The starting design was an antibody Fv, a paired heavy-chain and light-chain variable domain, that had no well-defined position on its target, a Halobacterial output domain-containing protein from Sphaerobacter. Every structure and binding outcome here came from computation, and none from measurement.

Target sequence: MGDRKEPIELPPAPVRHALAVAARAAGVDPEQVTLLGYEAVTWPDAALGAPEPGRLYAQVLTPGYRVHLRVDGRAMTYHTDQGQRVVPAR

Starting design: VH: QVQLVQSGAEVKKPGASVKVSCKASGYRFDFGATHWVRQAPGQGLEWMGWISNVTGKANYTQMFQGRVTMTRDTSISTAYMEVSRLRSDDTAVYYCARFFEESWLDDIEDVWGKGTTVTVSS VL: QSALTQPPSASGSPGQSVTISCTGTSSDIGGYDYVSWYQQHPGKAPKLMIYEVSKRPSGVPDRFSGSKSGNTASLTVSGLQAEDEADYYCSSEKKGRRYVFGGGTKLTVL

This is the structural model for those sequences.
Amino acid sequence: MGDRKEPIELPPAPVRHALAVAARAAGVDPEQVTLLGYEAVTWPDAALGAPEPGRLYAQVLTPGYRVHLRVDGRAMTYHTDQGQRVVPAR
Amino acid sequence: QVQLVQSGAEVKKPGASVKVSCKASGYRFDFGATHWVRQAPGQGLEWMGWISNVTGKANYTQMFQGRVTMTRDTSISTAYMEVSRLRSDDTAVYYCARFFEESWLDDIEDVWGKGTTVTVSS
Amino acid sequence: QSALTQPPSASGSPGQSVTISCTGTSSDIGGYDYVSWYQQHPGKAPKLMIYEVSKRPSGVPDRFSGSKSGNTASLTVSGLQAEDEADYYCSSEKKGRRYVFGGGTKLTVL
């Protein structure tokens, strides 16, 4: 009877990038950020669901993720595209 | 418009404290960090430390550990830096800055305040 | 006192190229790809010219370029113009998410 291991499933690259960004902003090692979950989202425009007052955004459907994580004891939500953009949600 | 607005110039005596404010506008203050950099007259830039605007944790250069306190108030998008037990060699221009982070590549730009001159003299 | 080492001055004529060096150790420039270059005109705040060793922010002309080899980073300014006359500082990340600046280089355009 052989030993069987479950495959390791990595989060998508934009989600992993959000974890790294959060760790860097908090001044902690990446291992100290906990991924609580994520979901794929198509944002209505390039604001990624987190528009800033007075800024203009391309009106193009933007695939990405909503990322839930915990950093330094705080639960936080970040929004991403499919590349390297990461913005905090609120 | 994207900017950091610093409090005005200060003249202090040795032994006093100074607290410099740095108010952000035009970008997400509660994402990222605020750095503090000083420059004595005729001298180069000296990194003092940074504070996470996300968590409020600060990281100071060893030289300033114990005399410098960095705080922030996210409700008014403002960072603060306080130097205690001032000495004459603390005379400098004090800058606050948001250093570029890779996650903001579409708007690749650092943001610096105009500086706050602190003069320490008897 | 643990500043990165830059030449105190550099010069060139309009249209020429100048390279400014920034030497650190394996604990900063050699170990991290968070090397930046700042331009500072008198009385002004520093302005970012290069980040992550070789990348340019939006609005910085492509005549500014950066590189590194081992523990030494370099800023090259080609096609020198009068407005390039300024002080230039390198910076690098160090262990513990700390940062350090070089001592600065005064660039003179003849």

Residues were numbered sequentially along each chain, not by an antibody convention. Each variant was compared with the parent sequence, the best design up to that point.

Light-chain Tyr34→His/Lys95→Ser was evaluated for its effect on binding, and the prediction was strongly favorable. The Fv now settled into a pose, yet neither His34 in CDR-L1 nor Ser95 in CDR-L3 held a steady contact with the target. The benefit may have been indirect, through loop shape or the removal of a positive charge. Both edits entered the parent sequence.

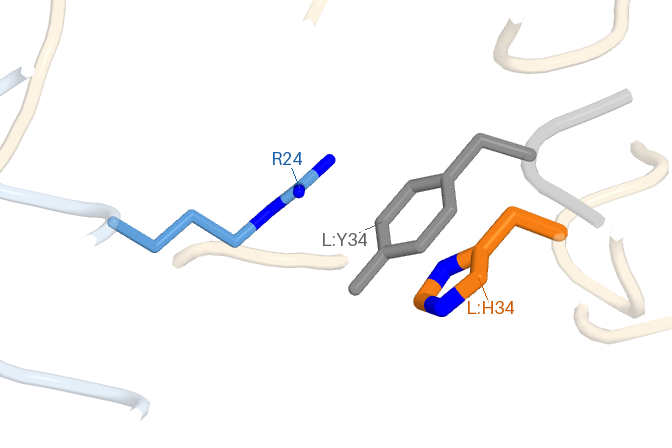
Light-chain Tyr34→His and target Arg24, with the old side chain gray, the new one orange and the target blue. Dashes in these pictures mark polar contacts in a single prediction; the text goes by what most predictions agree on, which may be fewer bonds.

The predicted effect of heavy-chain Ser52→Asn/Lys57→Glu/Trp104→Asp was a large reduction in binding. In the parent's CDR-H2, Ser52 had hydrogen-bonded to the backbone of target Ala25 and rested against Ala26, while Lys57 lay on target Val28. Trp104 in CDR-H3 had covered target Val21, Val87 and Pro88. The variant had no reliable pose. Two carboxylates beside nonpolar surface could have been costly, but no single edit could be blamed.

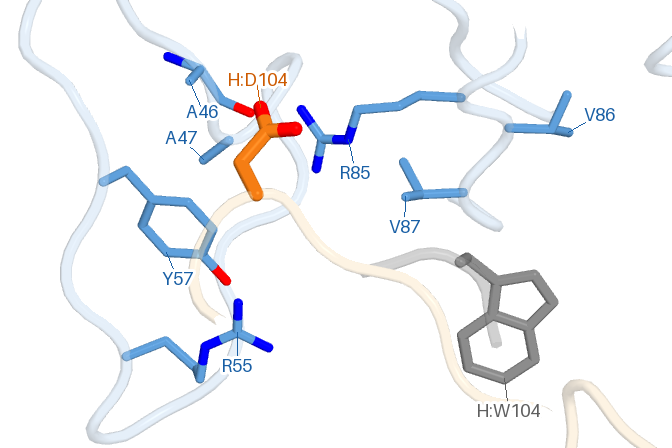
Heavy-chain Trp104→Asp laid onto the parent's pose, with target Arg55, Tyr57 and Arg85 to Val87.

When heavy-chain Asp30→Tyr was applied, contact with the target was expected to weaken sharply. Asp30 in CDR-H1 had only grazed target Arg74, yet with tyrosine the pose became uncertain. So light a contact did not fully explain this, although a small acid plausibly suited the nearby arginine better than a bulky, neutral ring.

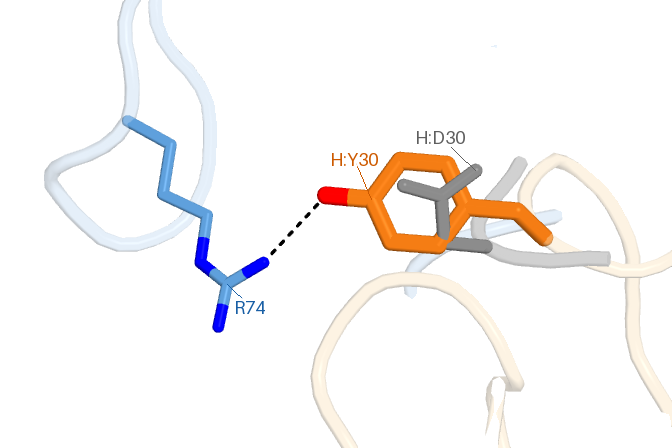
Heavy-chain Asp30→Tyr beside target Arg74.

Per the model, heavy-chain Leu105→Ile/light-chain Arg97→Ser probably lowered affinity a great deal. Leu105 in CDR-H3 had just reached target Arg85. Arg97 in CDR-L3 had hydrogen-bonded to the backbone of target Ala23 and Val28, despite lying near the like charge of target Arg24. The variant could not be placed reliably. Serine's short reach or isoleucine's branching near the backbone might have been responsible.

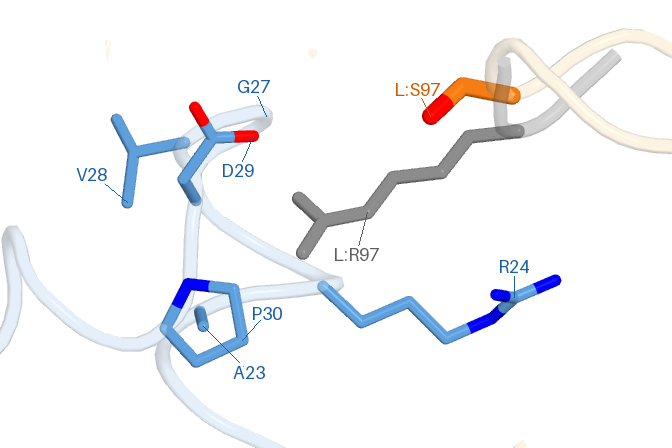
Light-chain Arg97→Ser laid onto the parent's pose, with target Ala23, Arg24 and Gly27 to Pro30.

In this binder, heavy-chain Ser52→Leu was predicted to reduce binding greatly, and no dependable pose remained. Leucine had no hydroxyl to offer the backbone of target Ala25, and it added bulk next to Ala26. This position appeared to need a small hydrogen-bond donor against the target helix, which would also fit the earlier variant containing the larger asparagine.

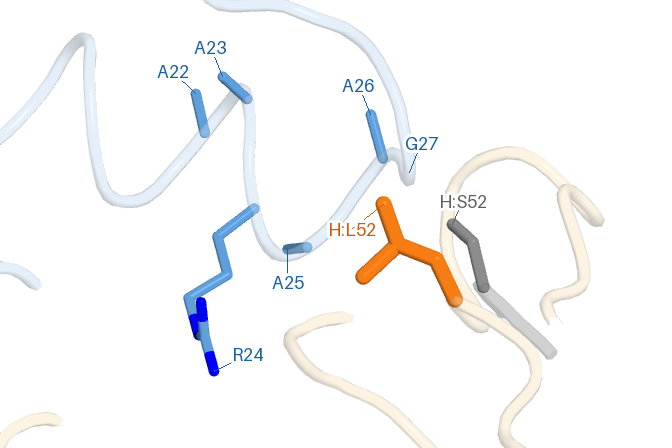
Heavy-chain Ser52→Leu laid onto the parent's pose, with target Ala22 to Gly27.

Introduced into the binder, light-chain Arg97→Lys gave a computed affinity that was essentially conserved. Lysine lost arginine's backbone hydrogen bonds and only brushed target Ala23, Arg24, Gly27 and Val28. Elsewhere, heavy-chain Val54 gained a backbone hydrogen bond to target Arg74, while heavy-chain Arg72 came close to that same positive charge. These shifts may have balanced out, and the parent sequence was retained.

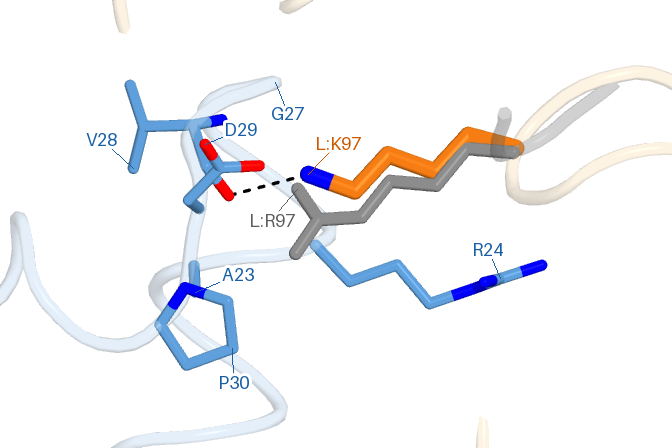
Light-chain Arg97→Lys with target Ala23, Arg24, Gly27 and Val28.

For heavy-chain Arg28→Asn/light-chain Arg97→Ser, the computed call on binding was strongly unfavorable. Arg28 in CDR-H1 had hydrogen-bonded to the backbone of target Pro88, although it sat near target Arg90. Shortening both arginines could have removed two separate backbone anchors at once, and the Fv no longer had a clear pose.

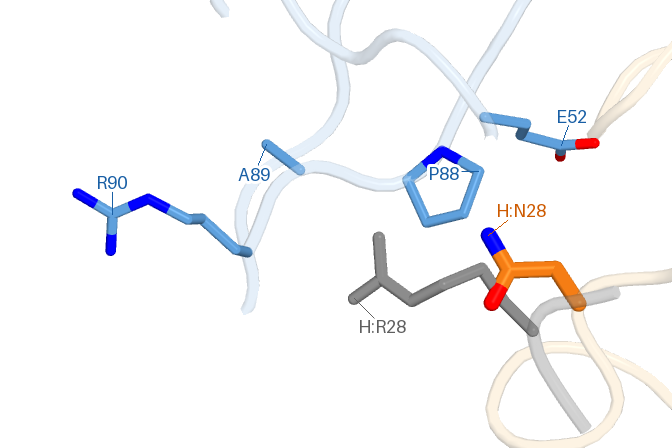
Heavy-chain Arg28→Asn with target Glu52, Pro88, Ala89 and Arg90.

The modelled effect of heavy-chain Lys57→Arg/Phe100→Asp/Ile108→Gly was an improvement in binding. Arg57 kept lysine's contact with target Val28 and added a salt bridge to target Asp72. Positions 100 and 108 in CDR-H3 had no steady target contact before or after, but their neighbors gained some: Leu105 met target Tyr57, and Glu109 formed a salt bridge with target Arg55. The loop may have rearranged, although no edit was tested alone. All three were carried forward.

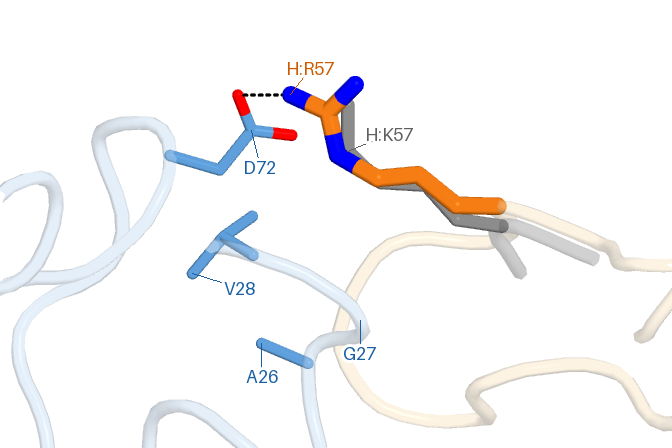
Heavy-chain Lys57→Arg with target Ala26, Gly27, Val28 and Asp72.

With heavy-chain Val54→Ile, contact with the target was expected to strengthen. This CDR-H2 position lay against target Ala25, Ala26 and Met76 both before and after. Isoleucine's extra carbon probably filled that nonpolar patch between helix and strand more completely. The edit joined the parent sequence.

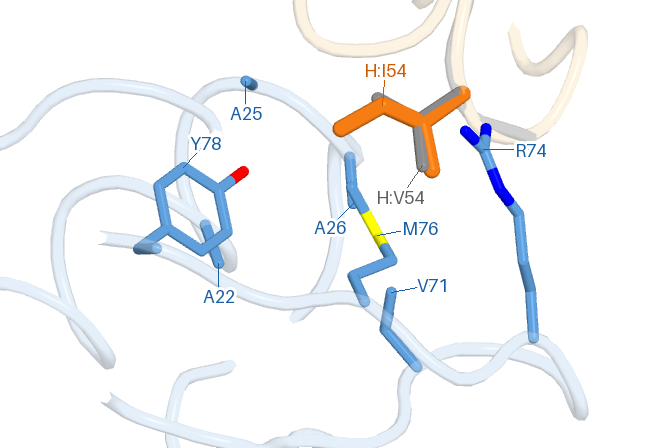
Heavy-chain Val54→Ile with target Ala25, Ala26, Val71 and Met76.

According to the model, heavy-chain Ile54→Tyr/light-chain Glu93→Asp probably lowered affinity sharply, leaving the Fv without a settled position. Tyrosine may have been too large for the patch that isoleucine occupied. Glu93 in CDR-L3 had formed a salt bridge with target Arg24, and aspartate, one carbon shorter, may have fallen short of it. Either edit could have sufficed.

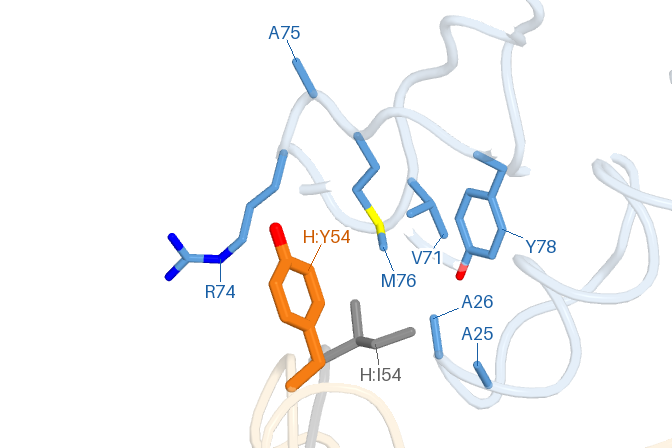
Heavy-chain Ile54→Tyr with target Ala25, Ala26, Arg74 and Met76.

In this binder, heavy-chain Trp104→Met/light-chain Tyr99→Trp made little difference to predicted binding. Trp104 had rested on target Val87 and Pro88, whereas methionine only skimmed Arg85 and Val86. In CDR-L3, Tyr99's hydrogen bond to target Arg24 gave way to a faint touch from tryptophan. The thinner contacts did not explain the even outcome, and neither edit was kept.

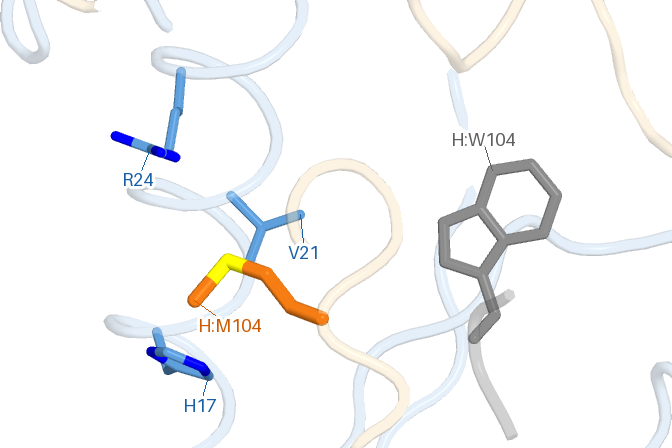
Heavy-chain Trp104→Met, with the parent laid onto the variant's pose and target His17, Val21 and Arg24 drawn.

Introducing heavy-chain Gly32→Met gave a predicted affinity that was compromised. Glycine in CDR-H1 had lightly touched target Ala25, and methionine added only a marginal contact with Pro88. The contacts offered no clear cause, though a long side chain may have crowded the loop or restricted its backbone.

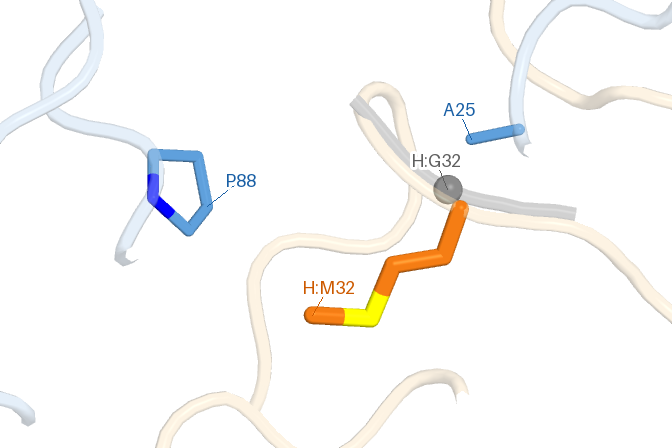
Heavy-chain Gly32→Met with target Ala25 and Pro88.

When heavy-chain Asp106→Ser was evaluated, the predicted effect on binding was neutral. Aspartate in CDR-H3 had grazed target Gln84, and serine grazed Gln84 and Arg85. With no salt bridge to lose, this charge seemed dispensable. The parent sequence stood.

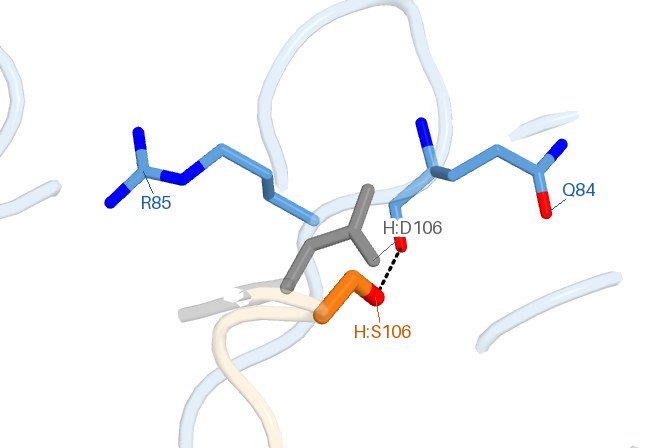
Heavy-chain Asp106→Ser with target Gln84 and Arg85.

Judged against the parent sequence, the computed effect of heavy-chain Trp104→Ser was neutral. Serine gave up the contacts with target Val87 and Pro88 but hydrogen-bonded to the backbone of Val86, through both its hydroxyl and its own backbone. Heavy-chain Glu109 lost its salt bridge to target Arg55. Polar bonds to the strand apparently offset these losses, so a large ring was not essential here. The edit was not adopted.

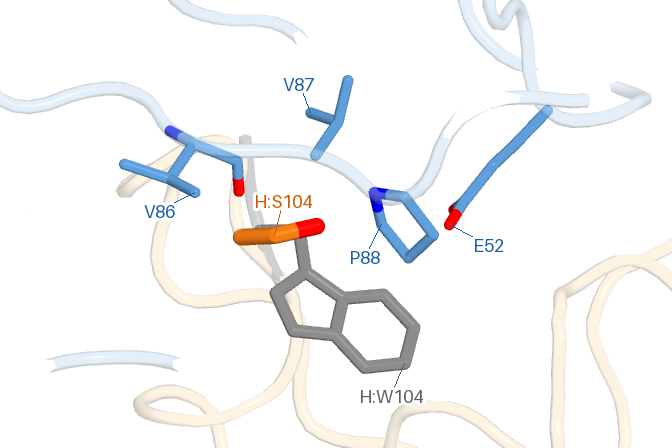
Heavy-chain Trp104→Ser with target Val86, Val87 and Pro88.

When light-chain Arg97→Ser was applied alone, predicted contact strength persisted largely unchanged. In this parent, arginine had lain against target Arg24 and hydrogen-bonded to its backbone, at the price of adjacent positive charges. Serine hardly reached Arg24. Heavy-chain Arg28 exchanged its bond to target Ala89 for contacts with Ala50 and Glu52, and heavy-chain Asp30 lost its backbone hydrogen bond and close fit with target Arg74. The two earlier losses involving Ser97 might therefore have arisen from the accompanying edits or from their different parent. Arg97 stayed.

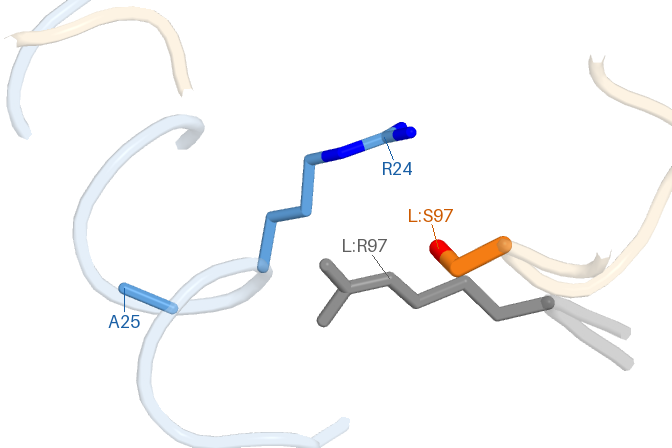
Light-chain Arg97→Ser with target Arg24 and Ala25.

Per the model, heavy-chain Arg28→Lys/Ser103→Arg probably left affinity about the same. Lysine kept the contact with target Pro88 but lost arginine's contact with Arg90 and its hydrogen bond to the Ala89 backbone. In CDR-H3, Ser103 had made no steady contact, and arginine merely brushed target His17, Gln84 and Arg85. The bond to Ala89 seemed expendable, and the parent sequence was unchanged.

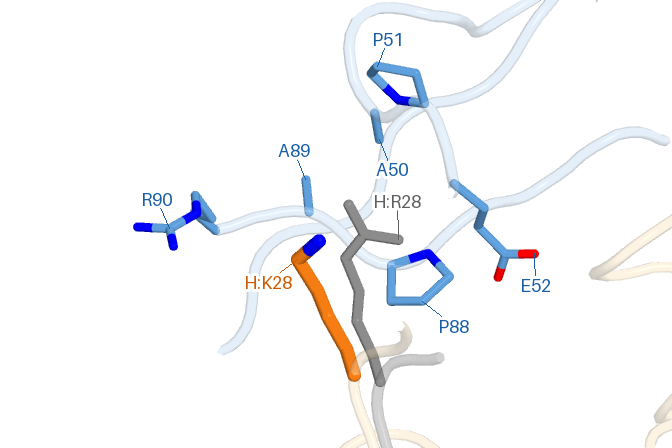
Heavy-chain Arg28→Lys with target Glu52, Pro88, Ala89 and Arg90.

The best design overall carried light-chain Tyr34→His/Lys95→Ser and heavy-chain Val54→Ile/Lys57→Arg/Phe100→Asp/Ile108→Gly. Its predicted binding was far better than that of the starting design, although its interface was modelled with only moderate confidence.

Final design: VH: QVQLVQSGAEVKKPGASVKVSCKASGYRFDFGATHWVRQAPGQGLEWMGWISNITGRANYTQMFQGRVTMTRDTSISTAYMEVSRLRSDDTAVYYCARFDEESWLDDGEDVWGKGTTVTVSS VL: QSALTQPPSASGSPGQSVTISCTGTSSDIGGYDHVSWYQQHPGKAPKLMIYEVSKRPSGVPDRFSGSKSGNTASLTVSGLQAEDEADYYCSSEKSGRRYVFGGGTKLTVL

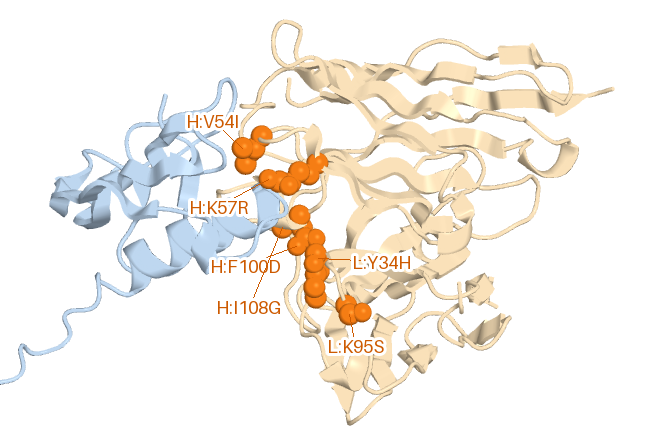
The whole final complex, with the target pale blue, the binder pale orange and the side chains that differ from the start as orange spheres.

The predictions favored a close fit around the target helix at Ala25 and Ala26. In the heavy chain, that meant a small hydrogen-bond donor at 52, a medium aliphatic side chain at 54 reaching target Met76, and glycine at 32. Heavy-chain Trp50, Thr55 and Arg57 covered target Ala26 to Val28, although Arg57's salt bridge was absent from the final model. Heavy-chain Phe31 lay on target Met76, Tyr78 and Pro88. Of these, Phe31, Trp50 and Thr55 were never varied.

The models also favored acids facing the target's arginines. Heavy-chain Asp30 paired with Arg74, heavy-chain Glu101 and light-chain Glu93 with Arg24, and heavy-chain Asp107 and Glu109 with Arg55. Heavy-chain 104 and 106 and light-chain 97 each accepted serine in the later parent, without predicted gain. The predictions argued against added bulk at heavy-chain 30, 32 and 52 and, less certainly because the edits came together, against an aromatic ring at heavy-chain 54 or a shorter acid at light-chain 93.